Scientist: The binder lies across a helical face of the RNA polymerase sigma-70 factor from Rhodospirillales, a protein of the family that guides RNA polymerase to promoters. What kind of surface is that?

Target sequence: MQSGTPETDAALLRRIKAGDAAATALLVDQYLDRIVSYAFRMLSDRAEAEDVAQDTFIRLWRNLDKWRAEAPLIHWLHRVAYNLCIDRLRKKKPVSLEVTGEPADPFQNPAAALLGVELSEAVRAAIEELPDRQRAAIVFVHQEGMGNIETAAIMEISVEAVESLLSRGRRALRKSLAALRPELEGEI
Starting binder, 88 residues: SERVRVTVDGVRHGDNLYVAFRFETPDGRRFLAFGMARFESEDDPVVTLPLVRYNMRDGSSTRREYTVPAERDGNRLTFDLDLPPDDD

Structure prediction before any mutation:
């Protein structure tokens, strides 16, 4: 039996509406980690990612009667989380401040300068530097494993727009990673 | 163990309240909780929660299920959680 289909999600939500606490636990077990991980990759702040996950499930509870089994529930959850993340990112952009929420310089941290650890953190930092919509598309496709059609539906844009965001995002990542790994560029 | 008192507003559907909330204990443990309370009789209401703790260093999580008595005032629930000592 497959889980995570519109049919199995609908059955699970019917049990939840009927007051089945075990069904509530199954839904959380099935979907929470994916939502927290998505929000963390968008916001780079664990407390804020947890707030997004909380708000996403509050919205699910408010929409128990309205959700329709037209697509897997994870798509609806990701759309809510995406919109919440975008709203938070827009509120963080100061009106005309050059003031920096000075992100700590990752290369001032000696532990982050370890070669292998530095490379893994460099990928995360490069994703954090992407414009918001490019970052979202990259995370949906490359870290959530979604297709372009699914991503377009979640973001409410055309498939062509997703392809453009991915093309620009991938190009920016290649440039950032090349700049952070000079020892590897000599081998090309 | 640590006792944490929680007051939270739920979303109502019939005789059920559905909750989602986050808290941090005085010893710094962070939790996400999602669950529901059922009111089946004239007895005191009971809330059942999957409580999820995230380890933010490696992204892992653990889940425990709690069923505890609650006080209800409209859509608001108040209850106590007796959290075991950190057993990491």
């Amino acid at each position: 039996m497959q889980s995570g289909t519109p049919e199995t999600d609908a059955a699970l939500l019917r049990r939840i509406k009927a007051g089945d606490a075990a069904a509530t636990a199954l839904l959380v077990d099935q979907y929470l980690d994916r939502i927290v991980s998505y929000a963390f990759r968008m916001l780079s702040d664990r407390a804020e990612a947890e707030d997004v996950a909380q708000d996403t499930f509050i919205r699910l509870w408010r929409n128990l009667d309205k959700w329709r089994a037209e697509a897997p529930l994870i798509h609806w959850l990701h759309r809510v989380a995406y919109n919440l993340c975008i709203d938070r990112l827009r509120k963080k952009k100061p009106v005309s401040l050059e003031v920096t929420g000075e992100p700590a310089d990752p290369f001032q941290n000696p532990a982050a300068a370890l070669l292998g650890v530095e490379l893994s953190e460099a990928v995360r930092a490069a994703i954090e530097e992407l414009p918001d919509r490019q970052r979202a598309a990259i995370v949906f496709v490359h870290q959530e494993g979604m297709g372009n059609i699914e991503t377009a539906a979640i973001m409410e844009i055309s498939v062509e727009a997703v392809e453009s965001l991915l093309s620009r995002g991938r190009r920016a990542l290649r440039k950032s990673l090349a700049a952070l790994r000079p020892e590897l560029e000599g081998e090309i | 163990s640590e006792r944490v008192r929680v007051t939270v507003d739920g979303v109502r559907h019939g005789d059920n309240l559905y909750v989602a909330f986050r808290f941090e204990t005085p010893d710094g443990r962070r939790f996400l909780a999602f669950g529901m309370a059922r009111f089946e009789s004239e007895d005191d209401p009971v809330v059942t929660l999957p409580l999820v703790r995230y380890n933010m260093r490696d992204g892992s999580s653990t889940r425990r299920e709690y069923t505890v008595p609650a006080e209800r005032d409209g859509n608001r629930l108040t209850f106590d959680l007796d959290l075991p000592p950190d057993d990491d």

Colleague: It is a greasy groove with charged edges. The target's V28, L32, V36, F57, W61 and L64 supply the hydrophobic part, and its E50, D51, D29, D33 and D65 supply negative charge. Near one end, the G19 loop and A21 leave room for close packing. The binder lays strands across all this: its Y18 and H13 sit by W61 and L64, F34 and L32 fill the middle, and R22 and R30 face E50. Every structure and outcome we discuss is a model's prediction, and experiments could disagree.

Scientist: Start with R30Y, on the binder's strand 4.

Colleague: Predicted binding is unchanged, so the starting design stays the incumbent. R30 packs on the target's E50 and forms a salt bridge with it. Y30 gives up the charge but still packs on E50, hydrogen-bonds to it and also touches R46. Tyrosine, being both aromatic and polar, probably makes up for the lost salt bridge.

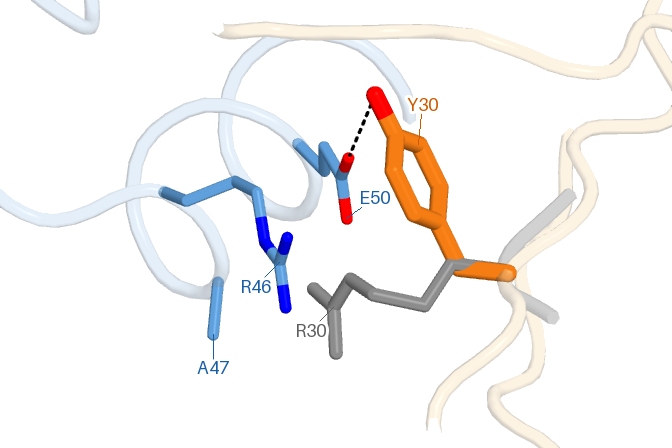
R30Y on the binder, old side chain gray and new one orange, with the target's R46, A47 and E50 in blue. Each close-up shows one of several predicted models, with close polar atoms joined by dashes; the description keeps to bonds found in a majority of the models.

Scientist: Next is Y18L/L32A, which trims one side chain on strand 3 and one on strand 4.

Colleague: This design ranks level with the incumbent, which stays. Y18 packs on I16, W61 and L64 of the target, and its side chain hydrogen-bonds to the backbone of I16 and K17. L18 keeps only W61, and A32 loses L32's packing on the target's L32 and E50. The binder also shifts, and its H13 now makes the hydrogen bonds to the I16 and K17 backbone. That replacement may be what offsets the losses.

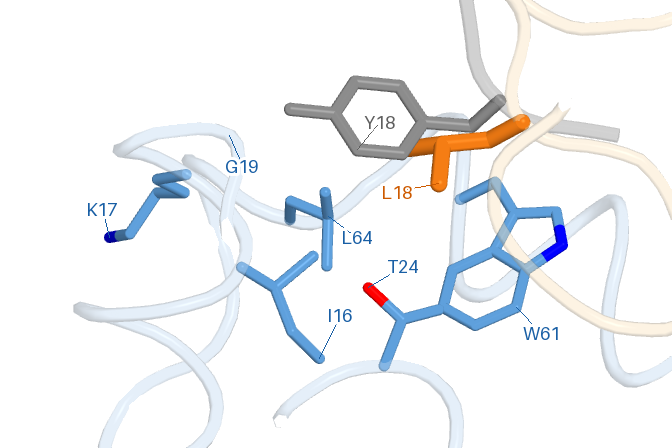
Y18L on the binder, with the target's I16, K17, G19, T24, W61 and L64.

Scientist: What about G35Y, in the middle of strand 4?

Colleague: Computed binding goes down sharply, and the incumbent stays. G35 only grazes the target's T24, and with Y35 the model can no longer place the binder with any confidence. A likely reason is size: a large ring now sits where there was no side chain at all.

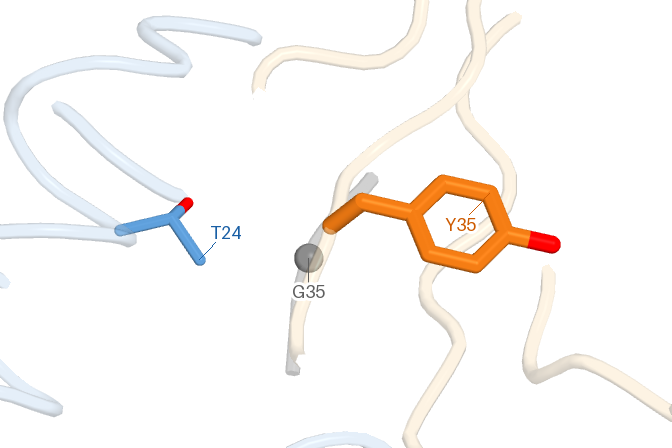
G35Y on the binder, with the target's T24.

Scientist: Then Y18K/F34R, which puts two positive charges in place of two aromatic rings.

Colleague: It is expected to be a much weaker binder, and the incumbent is kept. F34 packs on the target's V28, L32 and F57, while Y18 covers I16, W61 and L64. With both replaced, no trustworthy placement remains. Charge is probably a poor match for such greasy surroundings, though the pair can't say which mutation does more harm.

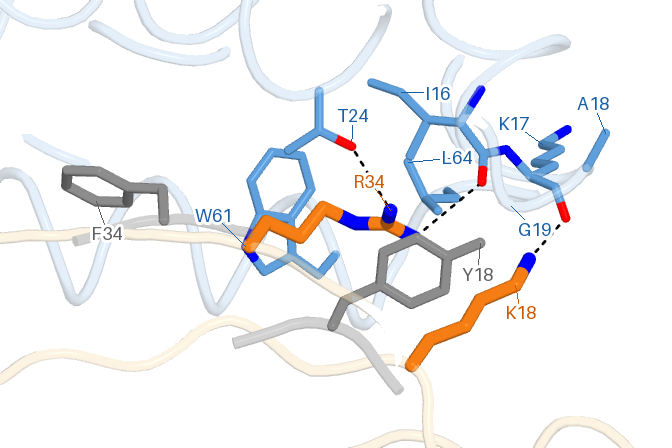
Y18K and F34R on the binder, with the target's I16, K17, A18, G19, T24, W61 and L64.

Scientist: Now N16D/R30M, on strands 3 and 4.

Colleague: This one ranks far worse, so nothing is carried forward. N16 lies lightly against the target's K17, A18 and G19, and R30 holds its salt bridge with E50. The model finds no reliable placement for the double mutant. Losing the arginine's charge can't be the whole story, since R30Y loses it too without cost. The contacts leave this result unexplained.

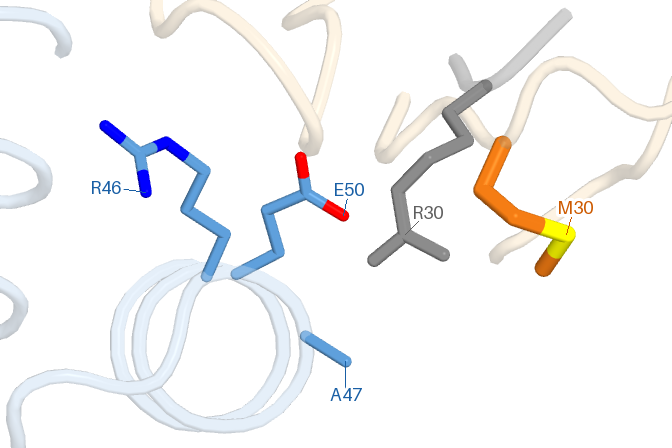
R30M, laid onto the earlier design's pose, with the target's R46, A47 and E50.

Scientist: L32F makes a strand 4 side chain larger and aromatic. How does it do?

Colleague: Predicted binding is reduced, and the incumbent stays. F32 still packs on the target's L32 and E50 and even reaches V36, but the binder's A20 loses its contact with F57. More contact at the mutated position doesn't bring better binding here. Perhaps the bulkier ring disturbs the packing around it.

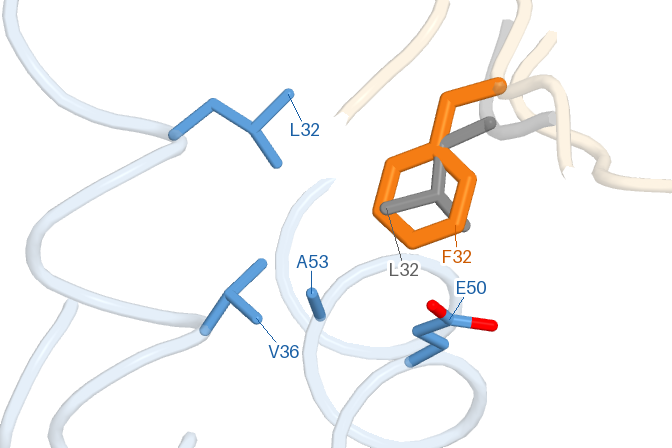
L32F on the binder, with the target's L32, V36, E50 and A53.

Scientist: Next comes M36V/E71R. One position is on strand 4, the other on strand 7.

Colleague: Computed binding goes up, and this design becomes the incumbent. V36 packs on the target's G19 and A21, just as M36 does. Neither E71 nor R71 has a lasting contact with the target. Elsewhere, the side chain of N16 gains a hydrogen bond to the K17 backbone, while A20 loses F57. The compact valine may suit the small residues it faces, but with two mutations made together, the gain can't be assigned to either.

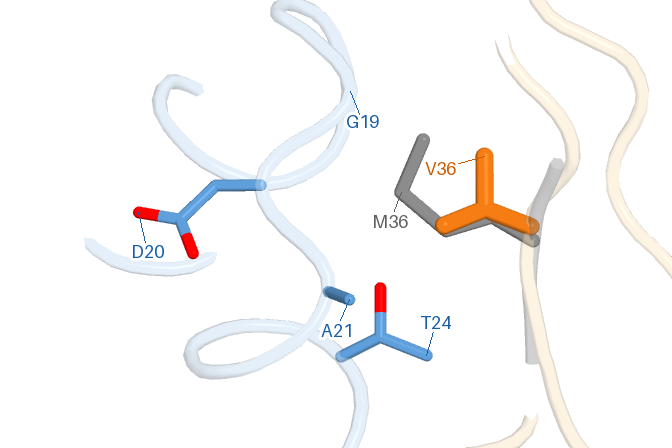
M36V on the binder, with the target's G19, D20, A21 and T24.

Scientist: With V36 in place, what does V36A do?

Colleague: Predicted binding is essentially unchanged, and the valine version remains the incumbent. A36 no longer holds on to G19 or A21, and T48 lets go of A21 as well. In exchange, V52 packs on the target's A25, Y54 on V28 and M56 on V36. Those new hydrophobic contacts plausibly balance the loss.

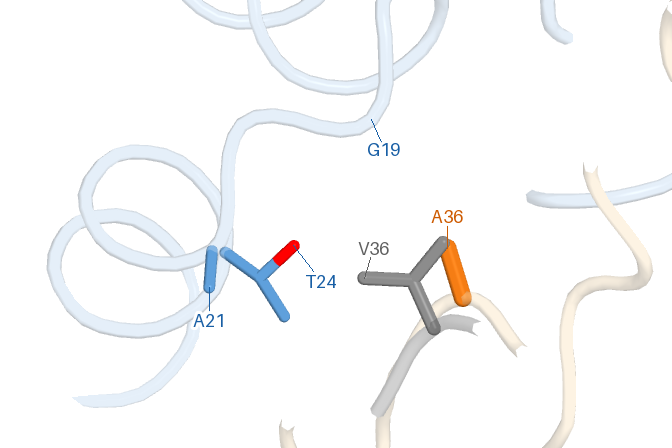
V36A on the binder, with the target's G19, A21 and T24.

Scientist: And R22P/L51F, on strands 3 and 5?

Colleague: It ranks about equal, so the incumbent stays. R22 packs on the target's E50 and forms a salt bridge with D51; P22 packs only on Q54. F51, like L51, makes no lasting contact. Y54 gains a hydrogen bond to D29 and packing on V28, which may help cover the missing charge pair.

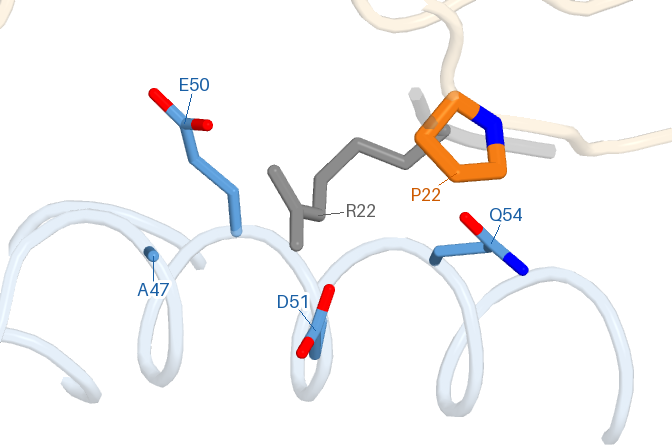
R22P on the binder, with the target's A47, E50, D51 and Q54.

Scientist: Y18A strips strand 3's tyrosine back to a methyl group, this time with nothing else changed.

Colleague: That is expected to be a weaker binder, and the incumbent holds. A18 keeps some packing on W61 but loses I16 and L64, along with the hydrogen bonds to the backbone of I16 and K17. H13 also loses its hydrogen bond to D65. Alanine is probably too small, and has no polar group, to do the tyrosine's double job.

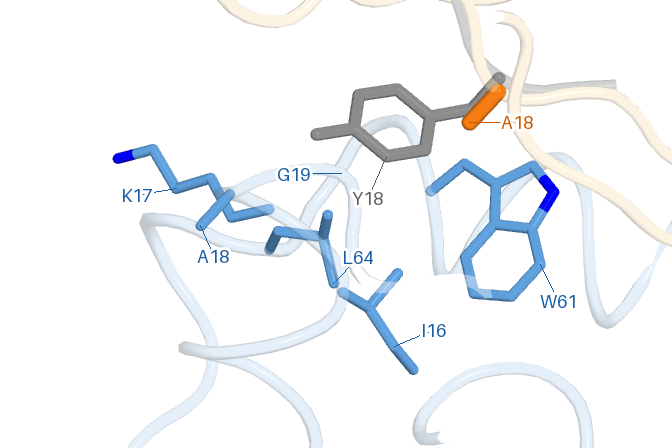
Y18A on the binder, with the target's I16, K17, A18, G19, W61 and L64.

Scientist: Then R30W/V36S, both on strand 4.

Colleague: There is no real change in predicted binding, and the incumbent stays. R30 has its salt bridge with E50 but also sits close to the target's R46, a like charge. W30 only skims E50. S36 swaps packing on G19 and A21 for a hydrogen bond to T24. Relief from the repulsion by R46 may offset part of what is lost.

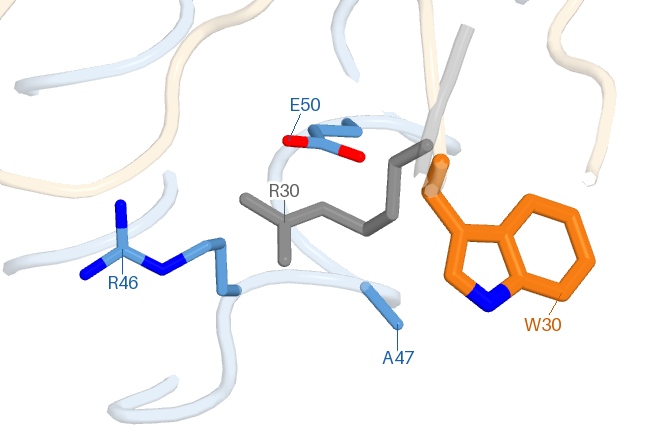
R30W on the binder, with the target's R46, A47 and E50.

Scientist: L32G takes the side chain away altogether.

Colleague: The design ranks worse than the incumbent, which is retained. G32 gives up the packing on the target's L32 and E50, and the hydrogen bonds from H13 to D65 and from N16 to the K17 backbone go too. A20 and F34 pick up packing on F57 and Q54, apparently not enough to compensate. Glycine also makes a strand more flexible, which may add to the cost.

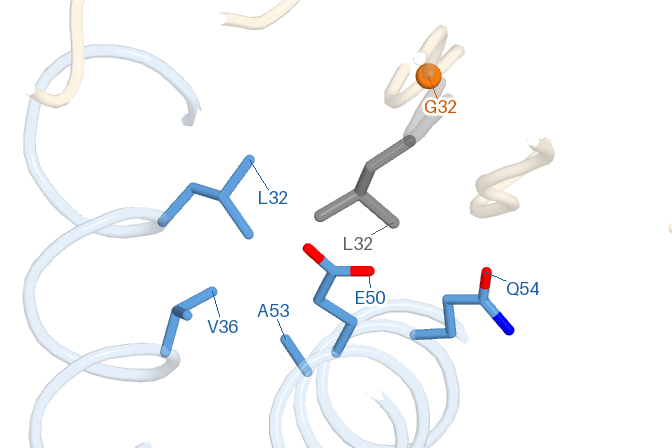
L32G on the binder, with the target's L32, V36, E50, A53 and Q54.

Scientist: R63I replaces a charge on strand 6 with a greasy side chain.

Colleague: Computed binding stays level, as does the incumbent. R63 forms a salt bridge with the target's D29, whereas I63 packs on V28 and D29. S61 adds a hydrogen bond to D33. The site borders both acidic and hydrophobic residues, so either kind of side chain may find a partner.

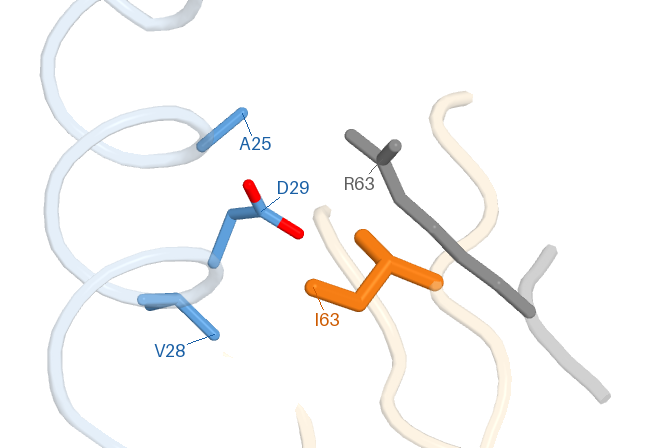
R63I on the binder, with the target's A25, V28 and D29.

Scientist: What happens with Y18M/L32P?

Colleague: Predicted binding is reduced by a wide margin, and the incumbent stays. Y18's contacts with I16, K17, W61 and L64 and L32's with L32 and E50 all become uncertain, because the model can't settle on a placement. Proline tends to disrupt strands, so it is a reasonable suspect, but the pair doesn't isolate it.

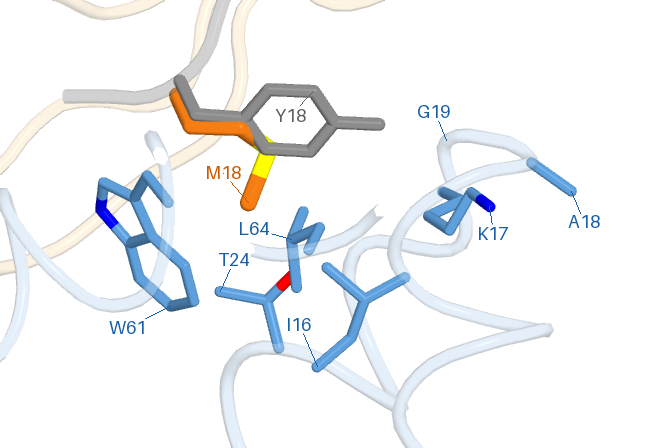
Y18M on the binder, with the target's I16, K17, A18, G19, T24, W61 and L64.

Scientist: V19W/V36F adds two large rings, on strands 3 and 4.

Colleague: It ranks far below the incumbent, which is kept. Yet W19 retains its backbone hydrogen bond to W61, and F36 packs on G19, D20 and A21. Only T48's contact with A21 disappears. The contacts don't account for so large a drop; crowding from the added bulk is a possibility.

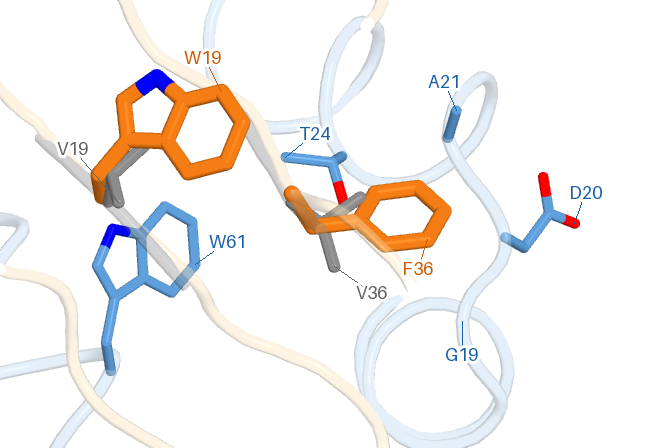
V36F and V19W on the binder, with the target's G19, D20, A21, T24 and W61.

Scientist: And L32A, now on its own?

Colleague: Predicted binding is unchanged, and so is the incumbent. A32 loses the packing on the target's L32 and E50, as G32 does. Here, though, Y54 packs on E50 and S61 hydrogen-bonds to D33, which may make up the difference.

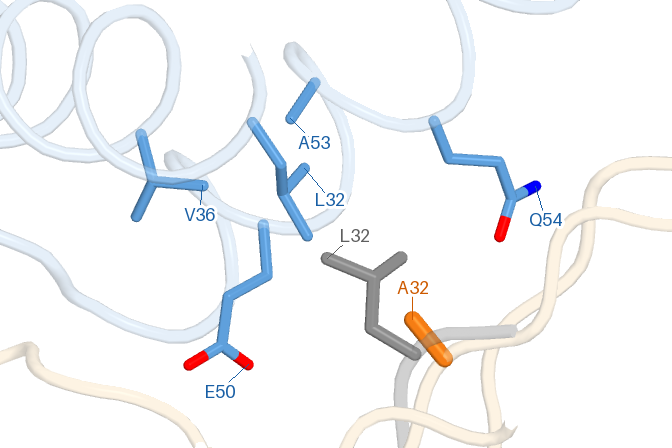
L32A on the binder, with the target's L32, V36, E50, A53 and Q54.

Scientist: F21K, on strand 3, trades an aromatic ring for a positive charge.

Colleague: This is expected to be a stronger binder, and it becomes the incumbent. Both F21 and K21 merely brush the target's Q54, so direct contact explains little. The backbone hydrogen bond to Q54 passes from A20 to R22, and R30 moves out of R46's reach. Lysine's charge may also be favorable near the acidic E50 and D51.

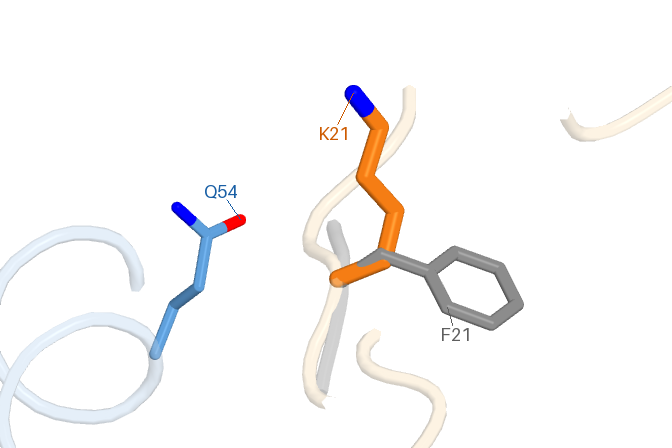
F21K on the binder, with the target's Q54.

Scientist: Last, N16T, also on strand 3.

Colleague: It ranks about the same, so the incumbent stands. N16's side chain hydrogen-bonds to the K17 backbone, while T16 just touches G19. That hydrogen bond is probably worth little by itself.

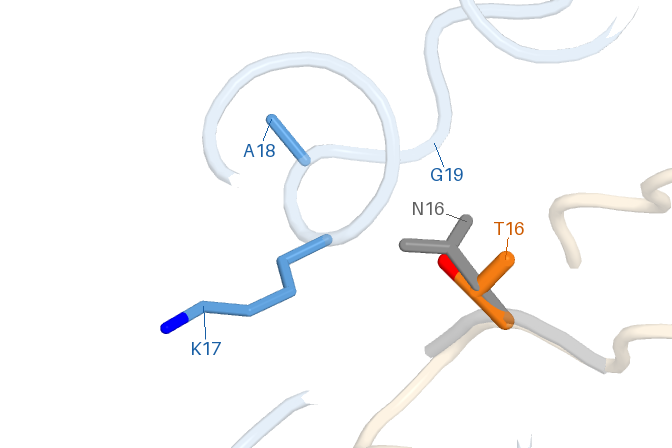
N16T on the binder, with the target's K17, A18 and G19.

Scientist: So which design finishes on top?

Colleague: The one carrying M36V, E71R and F21K, which ranks far better than the starting design.

Final binder: SERVRVTVDGVRHGDNLYVAKRFETPDGRRFLAFGVARFESEDDPVVTLPLVRYNMRDGSSTRREYTVPARRDGNRLTFDLDLPPDDD

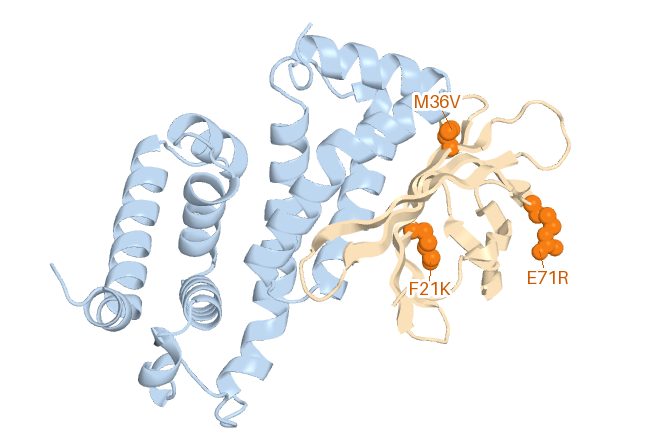
The whole final complex, target pale blue and binder pale orange, with the side chains that differ from the start as orange spheres.

Scientist: What does this target want from a binder, then?

Colleague: The predictions favor an aromatic side chain with a polar group at 18, where Y18 packs on W61 and L64 and hydrogen-bonds to the backbone of I16 and K17. Alanine alone costs binding there; leucine gets by only alongside L32A and a shifted pose. F34 fills the greasy pocket of V28, L32 and F57, and the one design that puts a charge there, together with Y18K, fares badly.

At 32, a medium or small side chain is favored: leucine and alanine rank alike, while phenylalanine and glycine lose ground. Position 36, facing G19 and A21, accepts valine or alanine, and serine in a pair; phenylalanine appears only in a poor pair. Keep G35 free of a bulky side chain.

Around E50 and D51, positive charge fits, and K21 is the clearest single gain. No one salt bridge seems essential, though: tyrosine serves at 30, and isoleucine replaces R63 beside D29 without loss. What to avoid is large rings in tight spots and, more tentatively, charge in the greasy center or proline in the strands, since those last two were seen only in pairs.